The target is a DUF3850 domain-containing protein from an archaeon.

Target sequence: MIIHELKTVNPYFNDIWNRIKNFDVRLNDRDFKVNDYVLLREFDPTTLNKYLFREILCRIYYIFKDSKFLKKNIIIIGIHIIEKVRLK

Starting binder, a nanobody, numbered sequentially along the chain: DVQLVESGGGLVQAGGSLGLSCAASGTISKVNFMGWYRQAPGKQREMVATSFSNGYTEYADSAKGRFTISRDNAKNTVYLQMNSLKPEDTAVYYCNYVAIYPRRPVKQYWGQGTQVTVSS

This is the structural model for those sequences.
């Protein structure tokens, strides 16, 4: 099983959590494939610089990369939520 | 760490049935995947069925309609009921546990494997 652990900042994390968006935009820094899993871990990159208390387990259903409409090395992954997790 | 104890493998005639079980112990995570993979000689290990801690299940196409995964969360045990077995199902079957711990890297654990042999 392939699971990609991803730091995910707000508001994008919260938008996925609330099912407002079903995709994630990031650097293509690993071998993302359709049907791989992703674990989105809520992260505060500011003065806290740490993981927060929510996680979203998803499956990749779509990959968009290597397009003239994207900056080099940017990937968009379409995701379906499997489970939302609160740590507190 | 998580320890996995598999049981239920063996020899069965084509068209027969066999049940596998796998019990997990140790540092059990609240969010986890438990499932079955198989590996035939000369082939890559492939997913057969996966049970998520929230009750969601997934099956390989080759297993749909013939195999049923279930779990007992109180015992941290996963079961695979295999029906209408074919010689092509002959493989070593491995229990897989994927632990999602709060704020820690994801960990995967594997059982020792149990042989399933389906004779024609």
């Amino acid at each position: 099983m392939i699971i990609h652990e991803l730091k995910t900042v707000n508001p994008y994390f919260n938008d996925i959590w609330n099912r407002i968006k079903n995709f994630d935009v990031r650097l293509n820094d690993r071998d993302f494939k359709v049907n791989d899993y992703v674990l989105l871990r809520e992260f505060d990159p500011t003065t806290l610089n740490k993981y927060l208390f929510r996680e979203i387990l998803c499956r990749i259903y779509y990959i968009f990369k290597d397009s003239k409409f994207l900056k080099k090395n940017i990937i968009i992954i379409g995701i379906h939520i499997i489970e939302k997790v609160r740590l507190k | 760490d998580v320890q996995l104890v598999e049981s239920g493998g063996g020899l069965v005639q084509a068209g027969g049935s066999l049940g596998l079980s796998c019990a997990a112990s140790g540092t059990i995570s609240k969010v986890n995947f438990m499932g079955w993979y198989r590996q035939a000689p000369g082939k890559q290990r492939e997913m057969v069925a996966t049970s998520f801690s929230n009750g969601y299940t997934e099956y390989a196409d080759s297993a749909k309609g013939r195999f049923t995964i279930s779990r007992d969360n109180a015992k941290n045990t996963v079961y695979l009921q295999m029906n209408s077995l074919k010689p092509e199902d002959t493989a070593v079957y491995y229990c897989n546990y994927v632990a999602i711990y709060p704020r820690r890297p994801v960990k995967q654990y594997w059982g020792q494997g149990t042989q399933v042999t389906v004779s024609s």

Every structure and every outcome below is computed, not measured: each effect came from comparing how a structure prediction model rated the interface before and after the change.

Round 1 scored V106P, in the binder's CDR3. Predicted verdict: a gain. V106 had made a backbone hydrogen bond to the target's E5 and packed against the same residue. P106 gave up that hydrogen bond but packed on both I3 and E5 of the target. The likely reason is that the extra nonpolar contact with I3 outweighed the lost bond. V106P was carried forward.

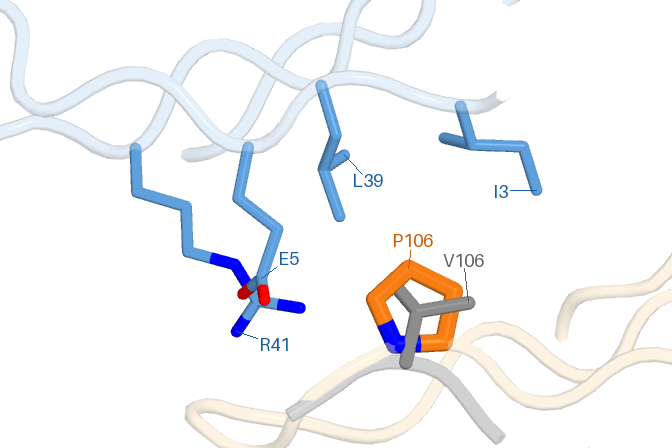
Close-up of V106P, with the old side chain in gray, the new one in orange and the target's I3, E5, L39 and R41 in blue. The close-ups each come from a single predicted structure, whose polar contacts are dashed; only those that persist from model to model count as bonds in the text.

Round 2 paired F33Y in CDR1 with S53P in CDR2. Status of the pair: predicted affinity diminished versus the best design so far. F33 had packed on the target's M1, I3, Y37 and L57, whereas Y33 kept only M1 and L57. P53 settled against the target's E83, which S53 had scarcely reached. The added hydroxyl may have suited this largely nonpolar patch poorly, but the two changes were not separated. Neither was kept.

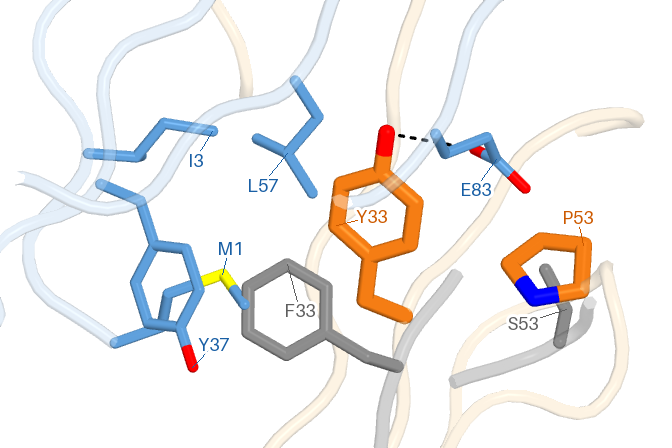
Close-up of F33Y and S53P, with the target's M1, I3, Y37, L57 and E83.

Round 3 tested F52E, in CDR2. I'd call it a clear loser for binding the target, by a large predicted margin. F52 had packed on the target's Y37, L57 and I82. With glutamate there, the model could not settle on a reliable arrangement, so no new contacts can be read. A plausible reason is that a negative charge was a poor substitute for a nonpolar ring beside L57 and I82. F52 stayed.

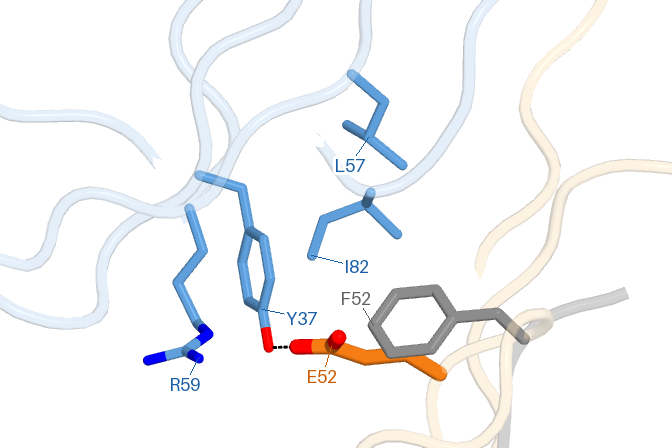
Close-up of F52E, with the target's Y37, L57, R59 and I82.

Round 4 combined R103D and P106K, both in CDR3. When the two were introduced together, the complex with the target was predicted to be far weaker. R103 had hydrogen-bonded through its side chain to the backbone of the target's L52 and packed on F53, while P106 had packed on I3 and E5. Neither new side chain could be placed with confidence. Aspartate is shorter than arginine and opposite in charge, which may have cost the contacts near L52, but the pairing leaves the blame unassigned. Both changes were dropped.

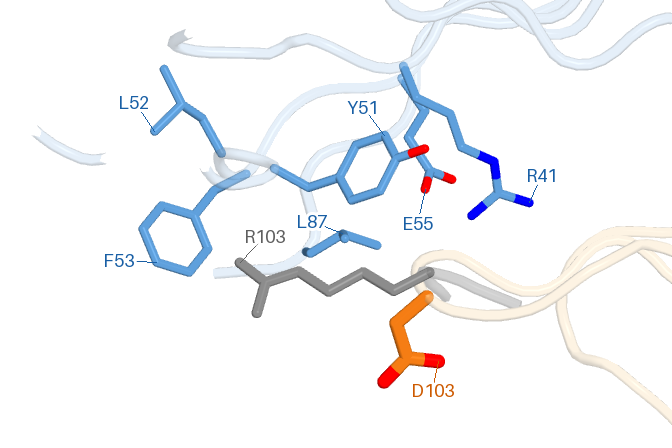
Close-up of R103D laid onto the earlier design's pose, with the target's R41, Y51, L52, F53, E55 and L87.

Round 5 joined F52I in CDR2 to R104G in CDR3. Binding was evaluated for the pair, which was predicted neither to help nor to hurt. I52 packed only on the target's I82, losing Y37 and L57. G104 kept the backbone hydrogen bond to the target's R41 that R104 had made. Isoleucine is still nonpolar, which may be why this swap was tolerated when glutamate was not. The best design so far was left unchanged.

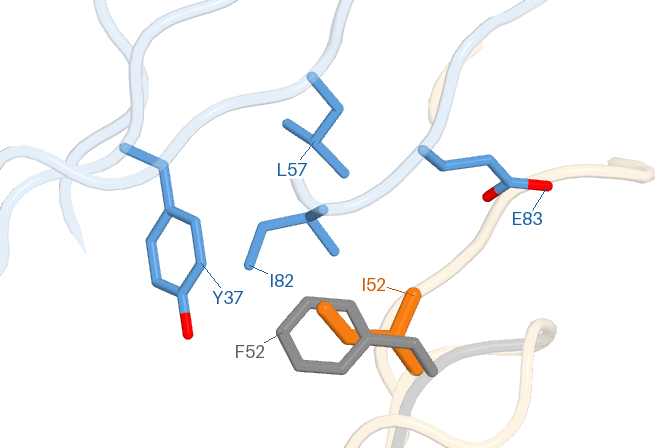
Close-up of F52I, with the target's Y37, L57, I82 and E83.

Round 6 brought together E58Q in CDR2 and R103Y in CDR3. Logged outcome: binder likely tighter than the best design so far, by prediction. E58 had formed a hydrogen bond to the target's Y37 and a salt bridge with R59; Q58 kept only the hydrogen bond. Y103 retained the side-chain hydrogen bond to the backbone of L52 and exchanged packing on F53 for packing on Y51 and L87. The tyrosine's aromatic contacts may have more than paid for the lost salt bridge, though the pair was never split. Both changes were carried forward.

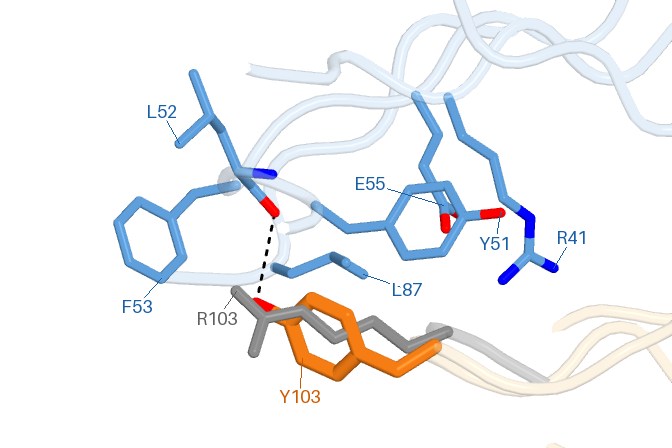
Close-up of R103Y, with the target's R41, Y51, L52, F53, E55 and L87.

Round 7 scored F33W, in CDR1. Predicted verdict: a heavy loss. W33 packed on the same four target residues as F33 had: M1, I3, Y37 and L57. Around it, the binder's T50 lost its contact with M1, and Y56 lost its packing on the target's Y37. The contacts at position 33 do not explain so large a drop; the bulkier ring may have disturbed its neighbors. F33 was retained.

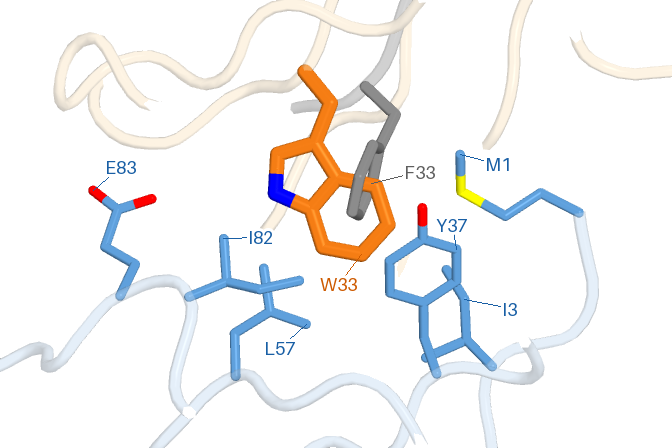
Close-up of F33W, with the target's M1, I3, Y37, L57, I82 and E83.

Round 8 put N54V in CDR2 alongside P106G in CDR3. Status of the pair: predicted affinity greatly diminished versus the best design so far. N54 had used its side chain to hydrogen-bond to the backbone of the target's I82, and had packed on E83. P106 had packed on I3 and E5. The model gave no dependable placement for either replacement. Valine's side chain cannot form hydrogen bonds and glycine has almost nothing to pack with, so either change could have contributed. Neither was kept.

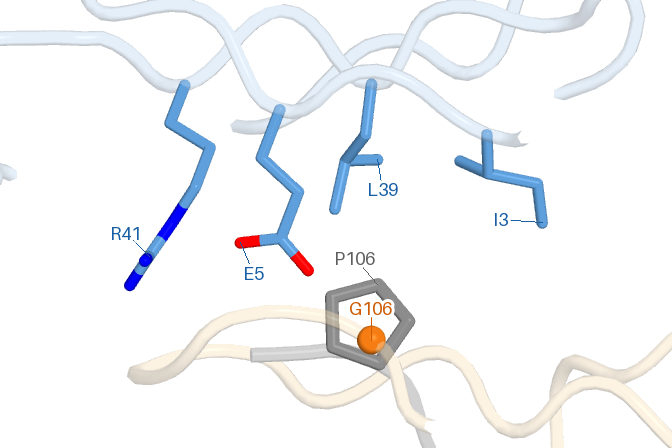
Close-up of P106G, with the target's I3, E5, L39 and R41.

Round 9 tried V31R, in CDR1. I'd call it a winner for binding the target, as predicted. V31 had no steady contact with the target in the design it was made from. R31 formed salt bridges with the target's E55 and E83. Placing a positive charge near two negative ones is the likely source of the gain. V31R was carried forward.

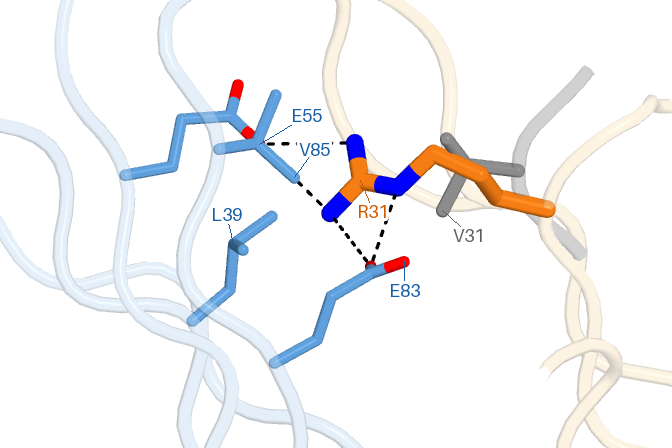
Close-up of V31R, with the target's L39, E55, E83 and V85.

Round 10 replaced that arginine, as R31Y. When tyrosine was introduced, the complex with the target was predicted to be far weaker. The salt bridges with E55 and E83 went with the arginine, and the model found no trustworthy position for Y31. Tyrosine carries no positive charge to offer the two glutamates, which probably accounts for at least part of the drop. R31 stayed.

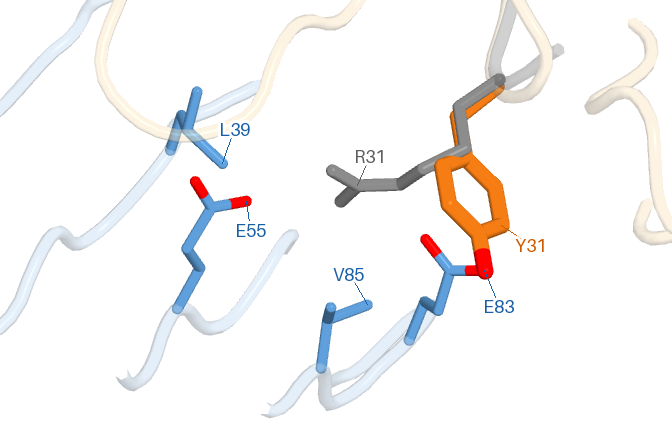
Close-up of R31Y laid onto the earlier design's pose, with the target's L39, E55, E83 and V85.

Round 11 tested I100Y, in CDR3. Binding was evaluated for this change, which was predicted to hurt. I100 had packed on the target's I3 and L57. Y100 kept L57, lost I3 and gained a hydrogen bond to E83. The new polar contact apparently did not make up for the nonpolar one given up. I100 was retained.

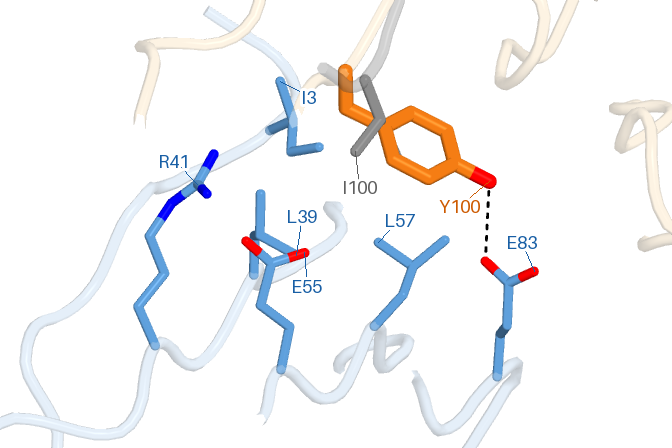
Close-up of I100Y, with the target's I3, L39, R41, E55, L57 and E83.

Round 12 matched R31S in CDR1 with P105R in CDR3. Logged outcome: binder likely on par with the best design so far, by prediction. S31 replaced the salt bridges to E55 and E83 with a single hydrogen bond to E83. R105 formed a salt bridge with the target's E5, a residue P105 had hardly contacted. One positive charge was lost and another gained, so the two effects may have offset each other. Neither change was adopted.

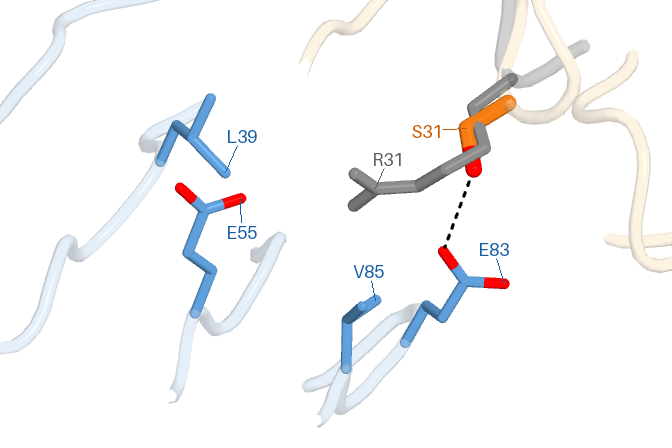
Close-up of R31S, with the target's L39, E55, E83 and V85.

Round 13 scored P105R alone. Predicted verdict: neutral. With R31 in place, R105 formed no salt bridge and made only slight contact with the target's E5 and R41, much as P105 had. With so little change at the position itself, a flat result is unsurprising. P105 stayed.

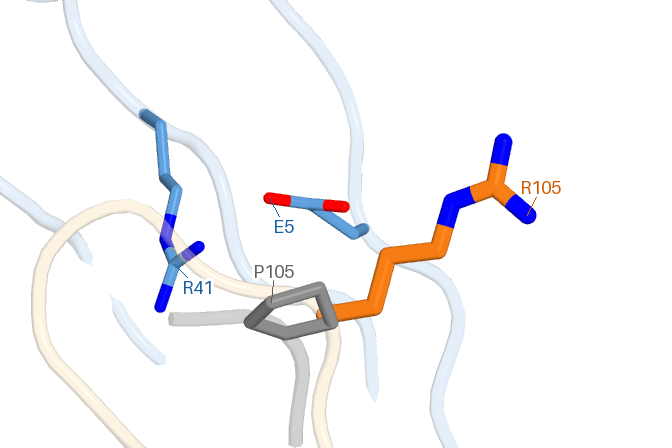
Close-up of P105R, with the target's E5 and R41.

Round 14 tested Y56W, in CDR2. Status of the change: predicted affinity improved over the best design so far. Y56 had hydrogen-bonded to the target's R59 and packed on I82. W56 lost the hydrogen bond but packed on Y37, R59 and I82. The larger aromatic surface is the probable reason for the gain. Y56W was carried forward.

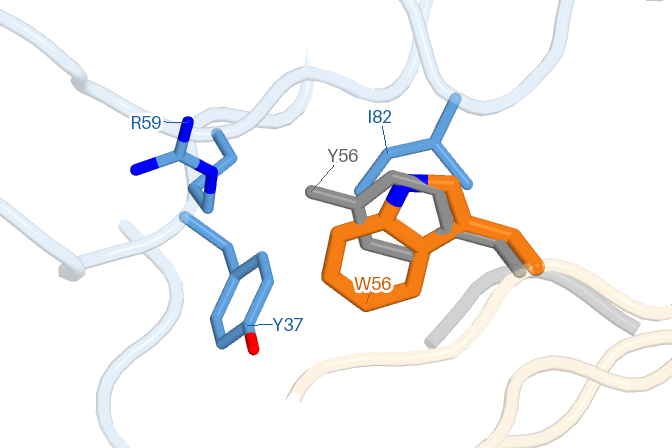
Close-up of Y56W, with the target's Y37, R59 and I82.

Round 15 returned to CDR2 with F52Y. I'd call it neutral for binding the target, on the prediction. Y52 kept all the packing of F52, on L57, I82 and E83, and added a hydrogen bond to E83. That extra bond brought no predicted benefit, and the contacts do not show why. F52 was retained.

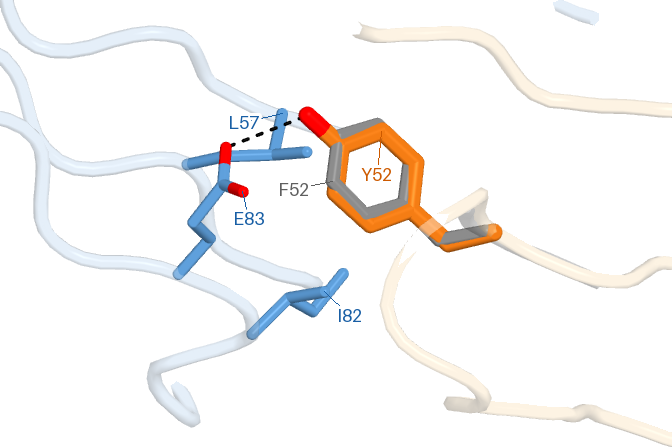
Close-up of F52Y, with the target's L57, I82 and E83.

Round 16 coupled R31T in CDR1 with Q58E in CDR2. When both were introduced, the complex with the target was predicted to be far weaker. T31 lost the salt bridges to E55 and E83 and made only marginal contact with E83 and V85. E58 regained a salt bridge with R59 and kept the hydrogen bond to Y37, but lost the one Q58 had made to N35. Loss of the positive charge at 31 is a reasonable suspect, though the pair cannot prove it. Neither change was kept.

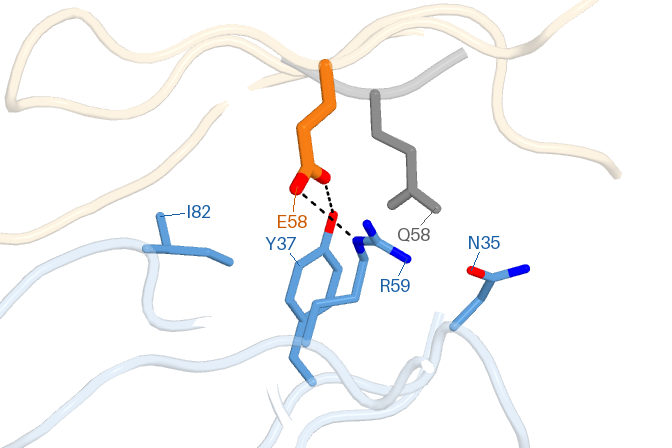
Close-up of Q58E, with the target's N35, Y37, R59 and I82.

Round 17 examined R104F, in CDR3. Binding was evaluated for this change, which was predicted neither to help nor to hurt. F104 made the same backbone hydrogen bond to the target's R41 as R104 had. Since the contact belonged to the backbone, the identity of the side chain probably mattered little. R104 stayed.

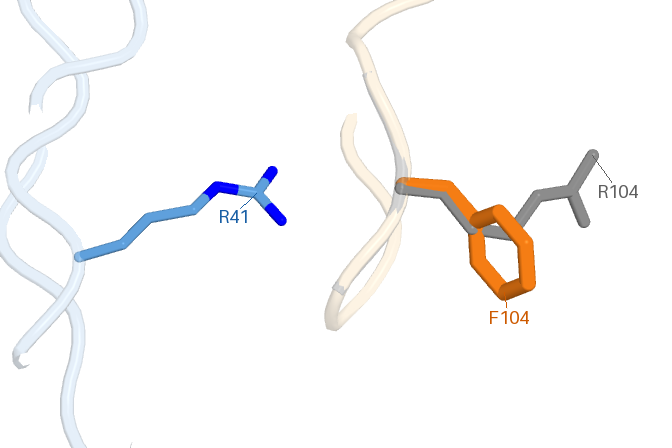
Close-up of R104F, with the target's R41.

Round 18 set T50H beside F52N, both in CDR2. Logged outcome: binder likely looser than the best design so far, by prediction. H50 kept the packing on M1 and added packing and a hydrogen bond to the target's Y37. N52 lost all the packing of F52 on L57, I82 and E83, leaving one hydrogen bond to E83. The loss of nonpolar surface at 52 may have dominated, but the two changes were not tested apart. Neither was adopted.

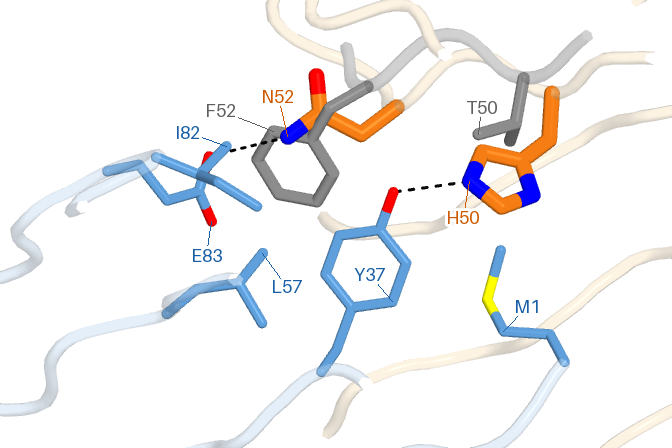
Close-up of F52N and T50H, with the target's M1, Y37, L57, I82 and E83.

The best design overall was therefore the one from round 14, carrying V31R, Y56W, E58Q, R103Y and V106P. It was predicted to bind far better than the starting nanobody.

Final binder sequence: DVQLVESGGGLVQAGGSLGLSCAASGTISKRNFMGWYRQAPGKQREMVATSFSNGWTQYADSAKGRFTISRDNAKNTVYLQMNSLKPEDTAVYYCNYVAIYPYRPPKQYWGQGTQVTVSS

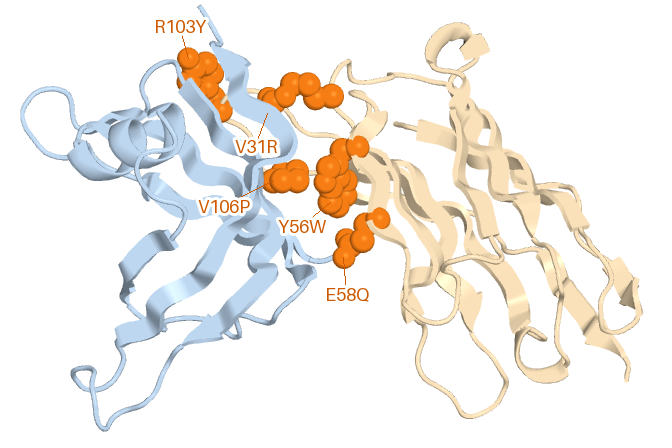
The whole final complex, with the target in pale blue, the binder in pale orange and the side chains that differ from the start as orange spheres.

Taken together, the predictions favor a binder that covers the target's nonpolar surface with well-fitted side chains and places positive charge near its glutamates. Position 33 favored phenylalanine: tryptophan alone was much worse, and tyrosine was worse in a pair. Position 52 favored a nonpolar or aromatic side chain against L57 and I82. Tyrosine was tolerated there, as was isoleucine in a pair, while glutamate was strongly disfavored and asparagine belonged to a losing pair. At position 56, tryptophan's broad contact with Y37, R59 and I82 was preferred to tyrosine. At position 100, isoleucine was preferred to tyrosine.

Position 31 favored arginine, facing E55 and E83. Tyrosine was much worse, and threonine was part of a pair that failed badly; serine held level only alongside P105R. At position 106, proline outdid valine, while lysine and glycine each appeared in strongly losing pairs. Tyrosine at 103 and glutamine at 58 arrived together in a winning pair, so their separate merits remain open, as does the cost of aspartate at 103. Asparagine at 54 is worth keeping for its bond to the backbone of I82, although valine was tried only in a pair.

Position 104 appeared tolerant, because its contact with R41 comes from the backbone, and arginine at 105 brought no benefit by itself. The main things to avoid are a negative charge at 52, the loss of arginine at 31 without compensation, and the assumption that a larger ring or an added hydrogen bond will always help: F33W, I100Y and F52Y all argued otherwise.